This thread is about a minibinder against the chromosome partition protein Smc from Moraxellaceae; the target sequence may be only one domain of it.

Target sequence: MLEEVQRLQTLIQKLTTQLQLVQTQNQELRTALEAKPKTVEDPAVREALELTNVRNQELEQELAEFQQRYISLQTDATALAERYGRLEQNAGELKNRFEALLVVRDQLKTERDKLASDQQQLGQKHQNLIKERDGLIVKNEHAKQKVEAIIQRLASLGQGLNPSQANQDIAALENPAAEEEGNQ

Starting binder: SFDELEKEVEEFYDELAKEMKEFLKEVDGSGDDDDNKKFIKKFAKEALDFVKDLKKLIKKAKEFSEAISKK

Structure prediction before any mutation:
Amino acid sequence: MLEEVQRLQTLIQKLTTQLQLVQTQNQELRTALEAKPKTVEDPAVREALELTNVRNQELEQELAEFQQRYISLQTDATALAERYGRLEQNAGELKNRFEALLVVRDQLKTERDKLASDQQQLGQKHQNLIKERDGLIVKNEHAKQKVEAIIQRLASLGQGLNPSQANQDIAALENPAAEEEGNQ
Amino acid sequence: SFDELEKEVEEFYDELAKEMKEFLKEVDGSGDDDDNKKFIKKFAKEALDFVKDLKKLIKKAKEFSEAISKK
């Protein structure tokens, strides 16, 4: 926009230069006519000269009006350029804010990935603890069964005052190989 | 030379009209406020009217030059 208005100044200057040349030619013709004796003066030539002066004055007035319009147009073009300069600065600030949001987005993606990894590791640890718990339950159950068996065997020995049981117990003591299979 | 200047102004008018039409199209599609759009539209009309009137002034200056040359 501003460049196009500046090109108009060049065109106006070219017109002003051309018109000045024509106006100079007109003045030279007027001077030459005024230098002639009055007896050579033709009323038709004088009327044409006056018309030329009126037309010249009209052109000068129109050019002055054009120069005023150009100044107004240049002022508006400058105001427009300033408005777009401010808009460009605001767009740059918005771009910077967008780039900052992209950084935050990348940071959030990294954090999400880390949390997903932590959740997987916690899941694995949980499964390992379940295996350990179950193993301890099995060990505890086996120990409980061994204790119950010992208790039942002690109870049977106390009830072994039965004559039939006493004889079997005596035979087991006399045969140590049989006791290795059955004792505890 | 007036002929050359008249041609230059005509070419400038055609170029400016095309650029202004494209610019106004972008302004109408933008999120700019109404006052800014109104200012730009007024500027575009005034610039094109100025160039059109400049062409008319050049023609008047050309007619003046021709009238002087006939004397």

Everything said here about structure and binding was computed, and none of it has been measured at the bench.

### Round 1: Met20 to Leu

The mutation of the binder's Met20 to Leu ranked about level with the starting design, which therefore stayed the best design so far. Residue 20 sits in the binder's first helix, where Met20 packed against the target's Met1. Leu20 kept that same contact. Both side chains are greasy and of similar size, which probably explains why the swap made so little difference.

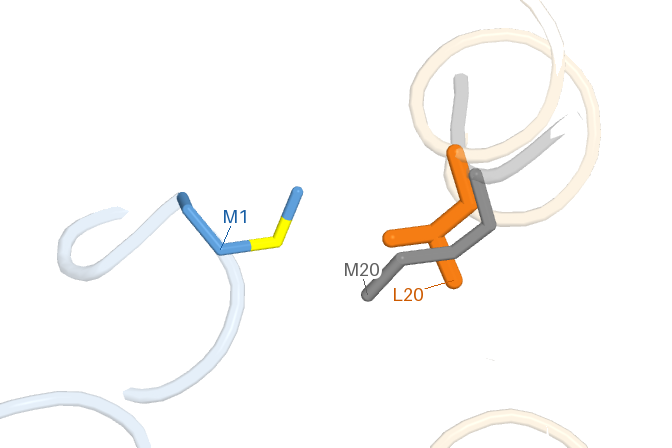
Close-up of Met20 to Leu beside the target's Met1, with the old side chain in gray, the new one in orange and the target residue in blue. These views use one predicted model apiece and draw its polar contacts as dashes; the text counts only contacts that most of the models share.

### Round 2: Asp35 to Asn and Phe64 to His

With Asp35 changed to Asn and Phe64 to His, predicted affinity hardly moved, and neither mutation was kept. Residue 35, at the start of the second helix, had no steady contact with the target in either form. Phe64, near the far end of that helix, lay against the target's Val22, Asn26, Thr52, Arg55, Asn56 and Leu59. His64 held on to the last four but lost Val22 and Asn26. The smaller, more polar ring seems to have covered enough of the patch to get by.

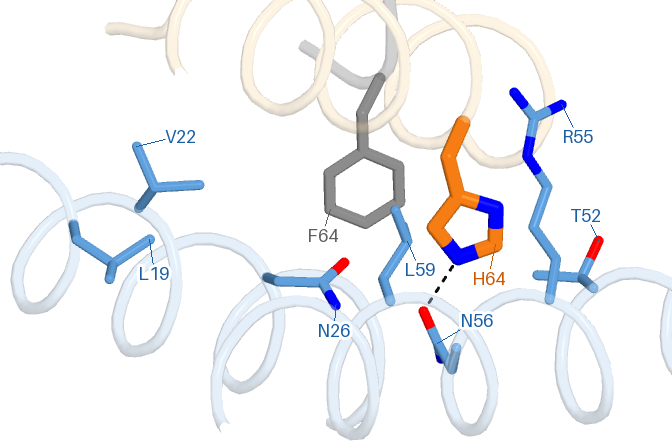
Close-up of Phe64 to His, with the target's Leu19, Val22, Asn26, Thr52, Arg55, Asn56 and Leu59.

### Round 3: Phe12 to Lys and Asp49 to Ala

Phe12 to Lys, made together with Asp49 to Ala, was a poorer predicted binder, so the starting design carried on. Phe12, in the middle of helix 1, had packed against the target's Glu4, Arg7, Leu8 and Leu11, and Lys12 touched only Leu11. The neighboring salt bridge from the binder's Glu15 to the target's Arg7 disappeared as well. Residue 49, in helix 2, made only slight contact with the target's Arg69 before and after. A charged, flexible chain is probably a poor replacement for an aromatic ring against those leucines, though the pair was not separated.

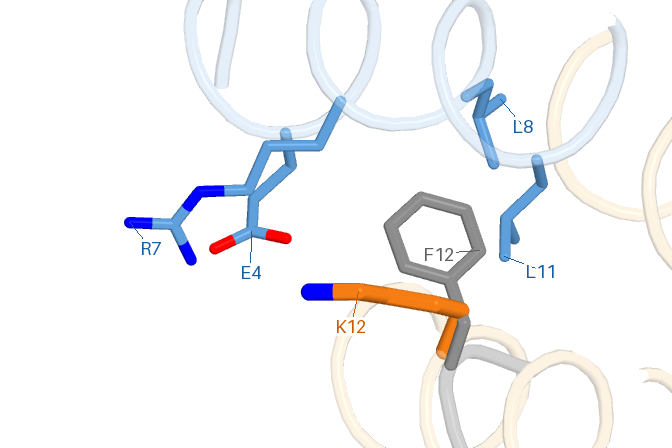
Close-up of Phe12 to Lys, with the target's Glu4, Arg7, Leu8 and Leu11.

### Round 4: Phe12 to His and Glu15 to Asp

Changing Phe12 to His and Glu15 to Asp gave a design that ranked about the same, and the best design so far was unchanged. His12 kept all four of Phe12's packing partners, and its side chain added a hydrogen bond to the backbone of the target's Glu4. Asp15, one carbon shorter than Glu15, was left with only slight contact to the target's Arg7 in place of a salt bridge. Elsewhere, the binder's Asn36 began packing against the target's Arg83. The gains and the lost bridge may roughly cancel.

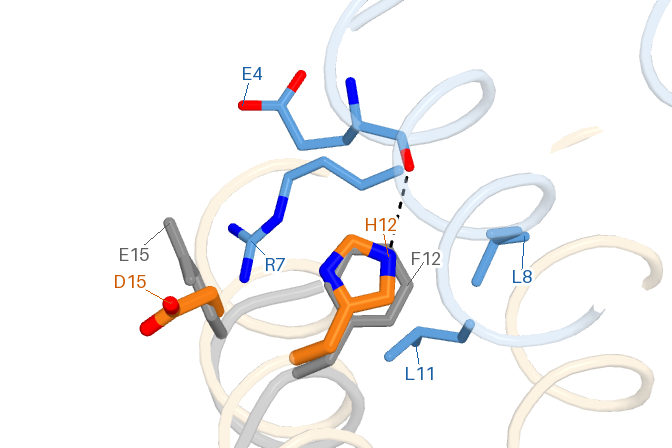
Close-up of Phe12 to His and Glu15 to Asp, with the target's Glu4, Arg7, Leu8 and Leu11.

### Round 5: Leu54 to Glu and Lys60 to Phe

The double mutant with Leu54 to Glu and Lys60 to Phe ranked far worse and was dropped. Both positions are in helix 2. Leu54 had packed against the target's Phe66, and Lys60 had formed a salt bridge with the target's Glu62. The model could not place the double mutant reliably, so there are no new contacts to compare. One mutation puts a charge where a greasy side chain met an aromatic ring, and the other removes a charge that had a partner. Either could plausibly hurt, and this round can't say which did.

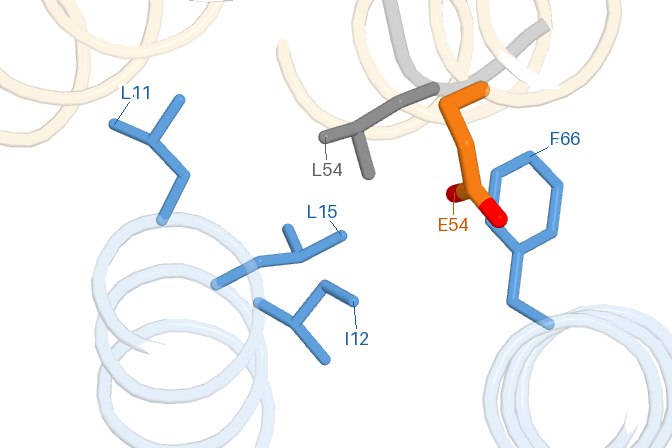
Close-up of Leu54 to Glu, with the variant laid onto the earlier design's pose, near the target's Leu11, Ile12, Leu15 and Phe66.

### Round 6: Phe2 to Met and Phe43 to Ala

Phe2 to Met combined with Phe43 to Ala brought a large drop in predicted affinity, and the starting design remained in place. Phe2, at the beginning of helix 1, had packed on the target's Gln18 and Val22. Phe43, in helix 2, had covered the target's Leu73, Asp76, Ala77 and Leu80. Again the prediction settled on no trustworthy arrangement. Cutting Phe43 back to alanine removes a whole ring from a greasy patch, which is a likely contributor, but the change at residue 2 came with it.

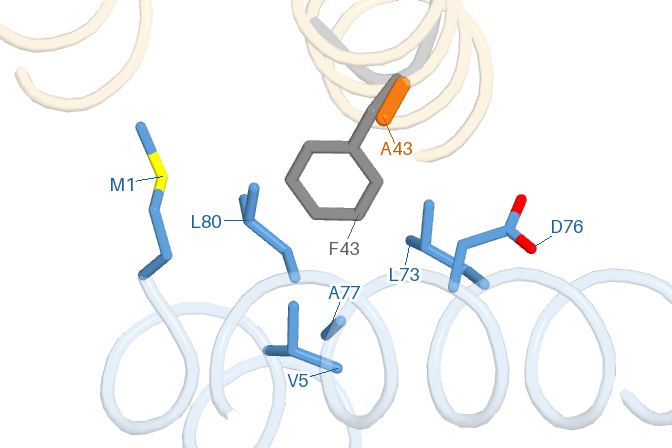
Close-up of Phe43 to Ala, with the variant laid onto the earlier design's pose, near the target's Met1, Val5, Leu73, Asp76, Ala77 and Leu80.

### Round 7: Leu57 to Met and Ser65 to Ile

Leu57 to Met plus Ser65 to Ile was a far poorer predicted binder, and neither mutation went forward. Leu57, in helix 2, had sat among the target's Leu15, Glu62, Leu63 and Phe66, while Ser65, two turns further along, packed on the target's Val22. No dependable pose came out for the variant. Both new side chains are hydrophobic, so the old contacts alone don't explain such a large loss.

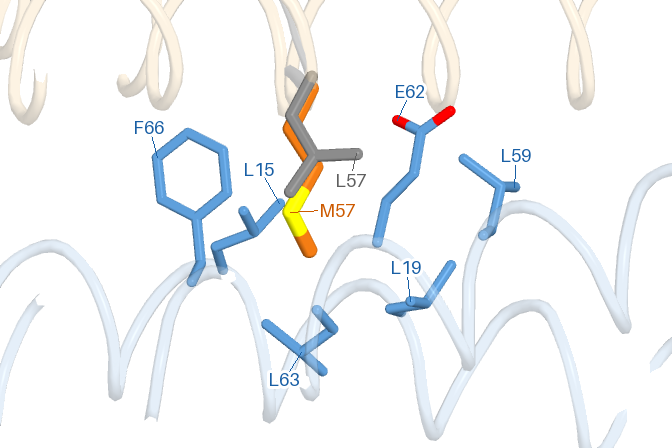
Close-up of Leu57 to Met, with the variant laid onto the earlier design's pose, near the target's Leu15, Leu19, Leu59, Glu62, Leu63 and Phe66.

### Round 8: Asn36 to Thr and Val51 to Phe

Asn36 to Thr together with Val51 to Phe ranked far below the best design so far, which was still the starting one. Asn36, early in helix 2, had made a hydrogen bond to the target's Arg83. Val51, midway along the same helix, had packed on the target's Leu8. The computed complex was too uncertain to read contacts from. Phenylalanine is much bulkier than valine, so crowding at residue 51 is one possible cause, but this pair alone can't separate it from the loss of Asn36.

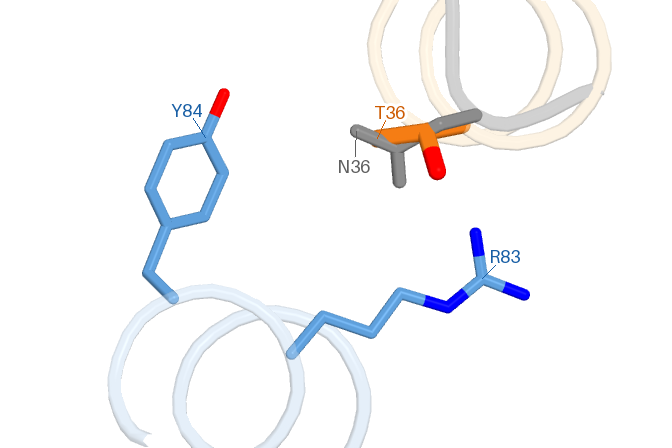
Close-up of Asn36 to Thr, with the variant laid onto the earlier design's pose, near the target's Arg83 and Tyr84.

### Round 9: Phe12 to Tyr

Phe12 to Tyr, tested by itself, came out about even, and Phe12 was retained. Tyr12 packed on the same target residues as before, Glu4, Arg7, Leu8 and Leu11, and its side chain gained a hydrogen bond to the backbone of the target's Glu4. Since tyrosine is phenylalanine with an added hydroxyl, keeping the ring probably kept most of the value here. The extra hydrogen bond brought no visible gain in rank.

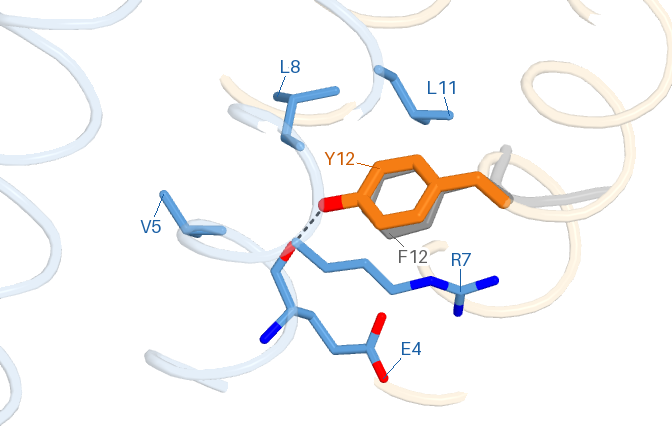
Close-up of Phe12 to Tyr, with the target's Glu4, Val5, Arg7, Leu8 and Leu11.

### Round 10: Phe64 to Leu

Phe64 to Leu, also a single mutation, left the ranking essentially where it was, so the binder kept its phenylalanine. Leu64 still packed against the target's Val22, Thr52, Arg55, Asn56 and Leu59, and lost only Asn26. A smaller hydrophobic side chain appears to be sufficient at this end of helix 2.

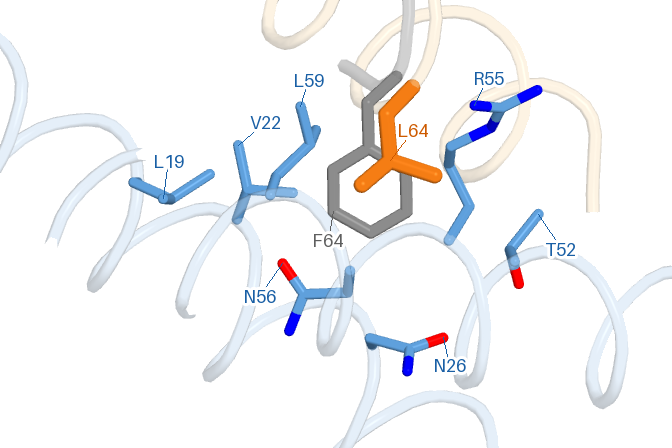
Close-up of Phe64 to Leu, with the target's Leu19, Val22, Asn26, Thr52, Arg55, Asn56 and Leu59.

### Round 11: Glu19 to Asn and Ser30 to Leu

With Glu19 changed to Asn and Ser30 to Leu, the design ranked better and became the best design so far, carrying both mutations forward. Glu19, in helix 1, had been close to the target's Glu4, a pairing of like charges; Asn19 made a hydrogen bond to that same residue. Ser30, at the end of helix 1, had no steady partner, whereas Leu30 packed against the target's Tyr84, Leu87 and Glu88. The binder's Phe23 and Phe39 also picked up the target's Leu80 and Ala79, respectively. Easing a repulsion and adding greasy contact are both sensible reasons for the gain, but the two were never tested apart.

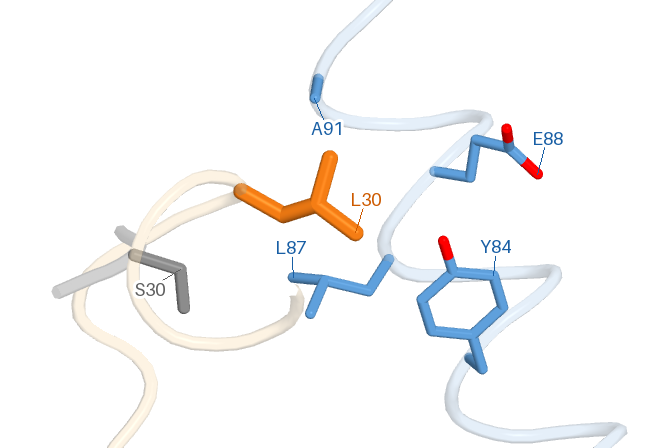
Close-up of Ser30 to Leu, with the old binder laid onto the new pose, near the target's Tyr84, Leu87, Glu88 and Ala91.

### Round 12: Leu5 to Ile and Leu57 to Asn

Leu5 to Ile and Leu57 to Asn, added to the new best design, made predicted affinity fall sharply, and both were discarded. Near the start of helix 1, Leu5 had packed on the target's Lys14 and Leu15; Ile5 met Lys14 and Gln18 instead. Asn57 gained a hydrogen bond to the target's Glu62 and still touched Phe66, but lost Leu15 and Leu63. The binder's Ala47 and Val51 also lost their contacts with the target's Leu73 and Leu8, while Leu54 gained Leu15. A polar side chain in a greasy pocket is the likelier problem, though Ile5 may have contributed.

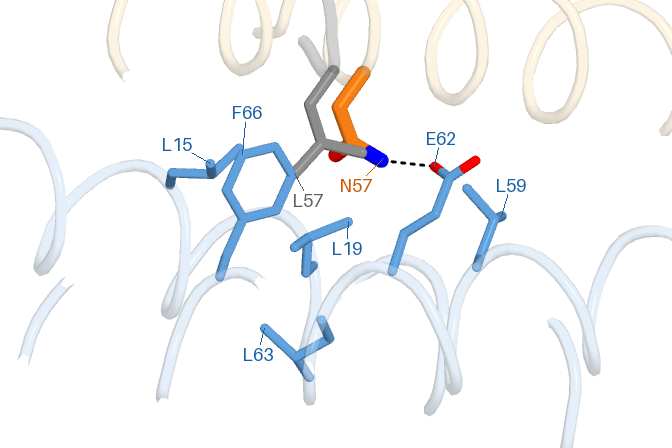
Close-up of Leu57 to Asn, with the target's Leu15, Leu19, Leu59, Glu62, Leu63 and Phe66.

### Round 13: Leu16 to Ala and Phe23 to Met

Leu16 to Ala with Phe23 to Met ranked about equal to the best design so far, which kept its Leu16 and Phe23. Both residues are in helix 1. Leu16 had packed on the target's Glu4, and Ala16 reached nothing steadily. Phe23 had touched the target's Met1, Leu80 and Tyr84; Met23 kept only Leu80. Leu30 also lost Tyr84 and Leu87, and Ala47 lost Leu73. With that many contacts gone, a drop might have been expected, and the contacts don't explain why none appeared.

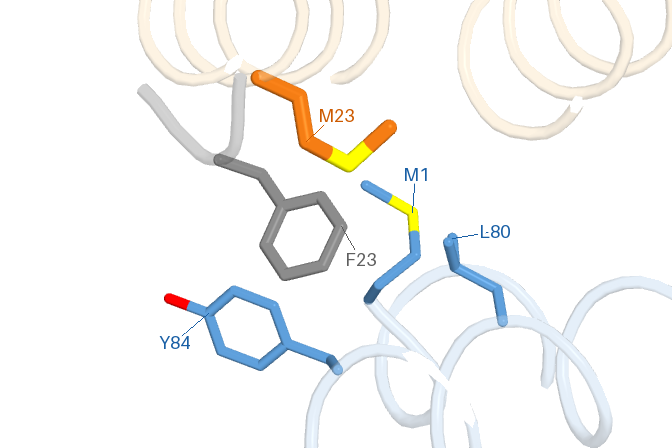
Close-up of Phe23 to Met, with the target's Met1, Leu80 and Tyr84.

### Round 14: Asn36 to Gln and Phe50 to Leu

Asn36 to Gln and Phe50 to Leu together made no real difference to predicted affinity, and the best design so far stood. Gln36 swapped the hydrogen bond to the target's Arg83 for slight contact with Arg83 and Leu87. Leu50, in the middle of helix 2, kept the target's Leu8, Phe66, Arg69, Tyr70 and Leu73, losing only Ile12. There were small gains and losses elsewhere. Leucine is still hydrophobic, which probably let it hold most of this patch.

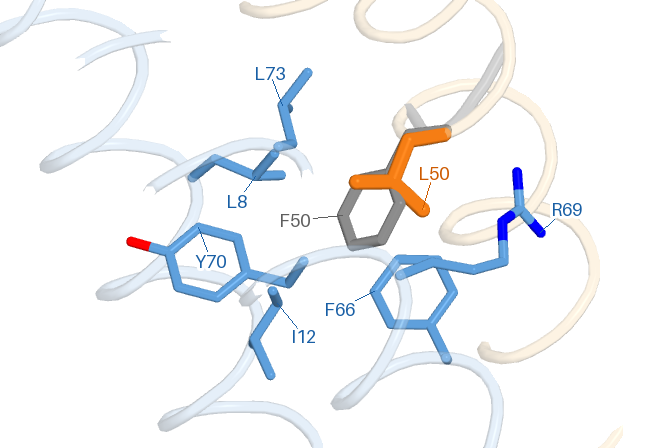
Close-up of Phe50 to Leu, with the target's Leu8, Ile12, Phe66, Arg69, Tyr70 and Leu73.

### Round 15: Val51 to Phe

Val51 to Phe, this time on its own, was a far poorer predicted binder and was rejected. Phe51 still packed on the target's Leu8, just as Val51 had, so the contact list doesn't show what went wrong. The likeliest reading is one of size: the larger ring may not fit where valine did. It also makes residue 51 a strong suspect in the earlier pairing with Asn36 to Thr.

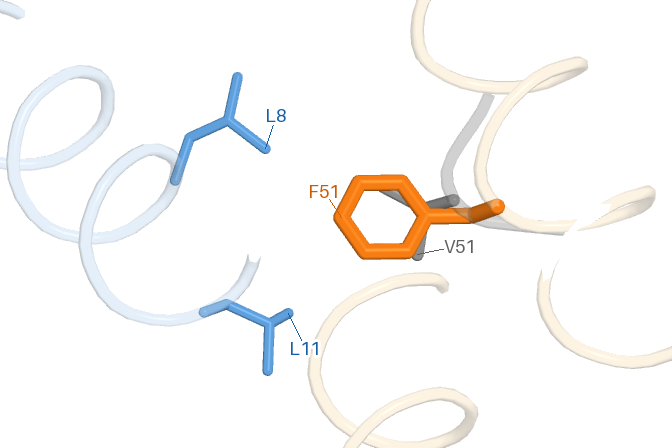
Close-up of Val51 to Phe, with the target's Leu8 and Leu11.

### Round 16: Phe64 to Leu, on the newer design

Phe64 to Leu, repeated in the improved binder, again ranked about the same, and Phe64 stayed. Leu64 packed on the same target residues as the phenylalanine did in this design: Val22, Thr52, Arg55, Asn56 and Leu59. Small shifts elsewhere went both ways. As before, a smaller greasy side chain seems able to do this job.

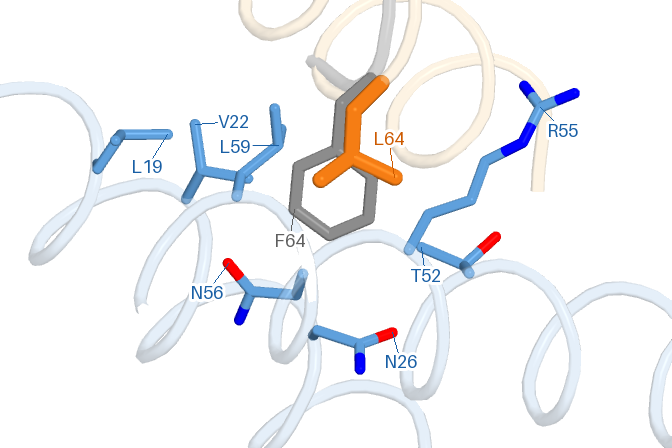
Close-up of Phe64 to Leu, with the target's Leu19, Val22, Asn26, Thr52, Arg55, Asn56 and Leu59.

### Round 17: Lys71 to Leu

Lys71 to Leu, a single mutation at the binder's last residue, ranked better and was carried forward as the new best design. In the previous best, Lys71 had only slight contact with the target's Leu33 and Val45. Leu71 packed against the target's Leu29, Val45, Ala48 and Leu49, and the binder's Phe64 gained the target's Leu19. This part of the target is mostly hydrophobic, so an uncharged, greasy side chain probably suits it better than lysine.

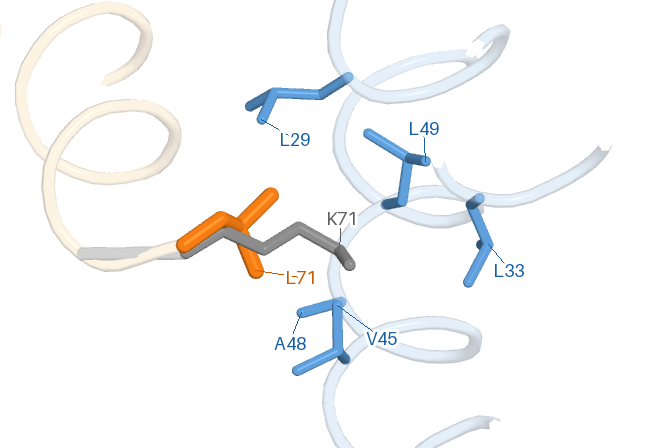
Close-up of Lys71 to Leu, with the target's Leu29, Leu33, Val45, Ala48 and Leu49.

### Where it ended up

The overall best was the design from the last round, with Glu19 to Asn, Ser30 to Leu and Lys71 to Leu. It ranked far better than the starting binder.

Final binder: SFDELEKEVEEFYDELAKNMKEFLKEVDGLGDDDDNKKFIKKFAKEALDFVKDLKKLIKKAKEFSEAISKL

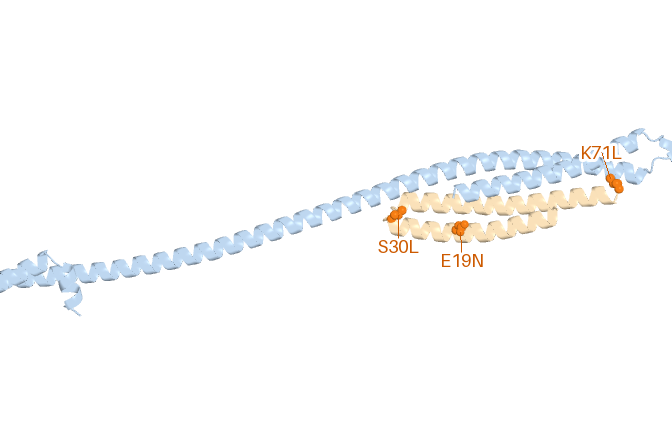
The whole final complex, with the target in pale blue, the binder in pale orange, and the side chains that differ from the start as orange spheres.

### What this target wants from a binder

The predictions favor two helices that lay a greasy face along the target. In helix 1 that face is Phe2, Leu5, Phe12, Phe23 and Leu30; in helix 2 it is Phe39, Phe43, Phe50, Leu54, Leu57 and Phe64, with Leu71 just beyond.

These positions are not equally strict. Residue 12 accepted tyrosine alone, and histidine alongside another mutation, but lysine appeared only in a worse-ranked pair. Residue 64 took leucine twice without loss. Residue 57 looks demanding, since methionine and asparagine each appeared in a pair that ranked far worse, though neither was tested alone. Residue 51 should stay small: valine worked, and phenylalanine alone was very costly.

The ends of the helices are worth filling. Leucine at residue 71 helped by itself, and leucine at 30 was part of a pair that helped.

For charges, the predictions favor opposites: the binder's Glu8 with the target's Lys14, Glu15 with Arg7, Asp53 with Arg69, and Lys60 with Glu62. Near the target's Glu4, neutral Asn19 looks preferable to glutamate, although that change came with Leu30. What to avoid, on this evidence, is extra bulk at residue 51 and, more tentatively, polar or charged side chains at 12, 54 and 57.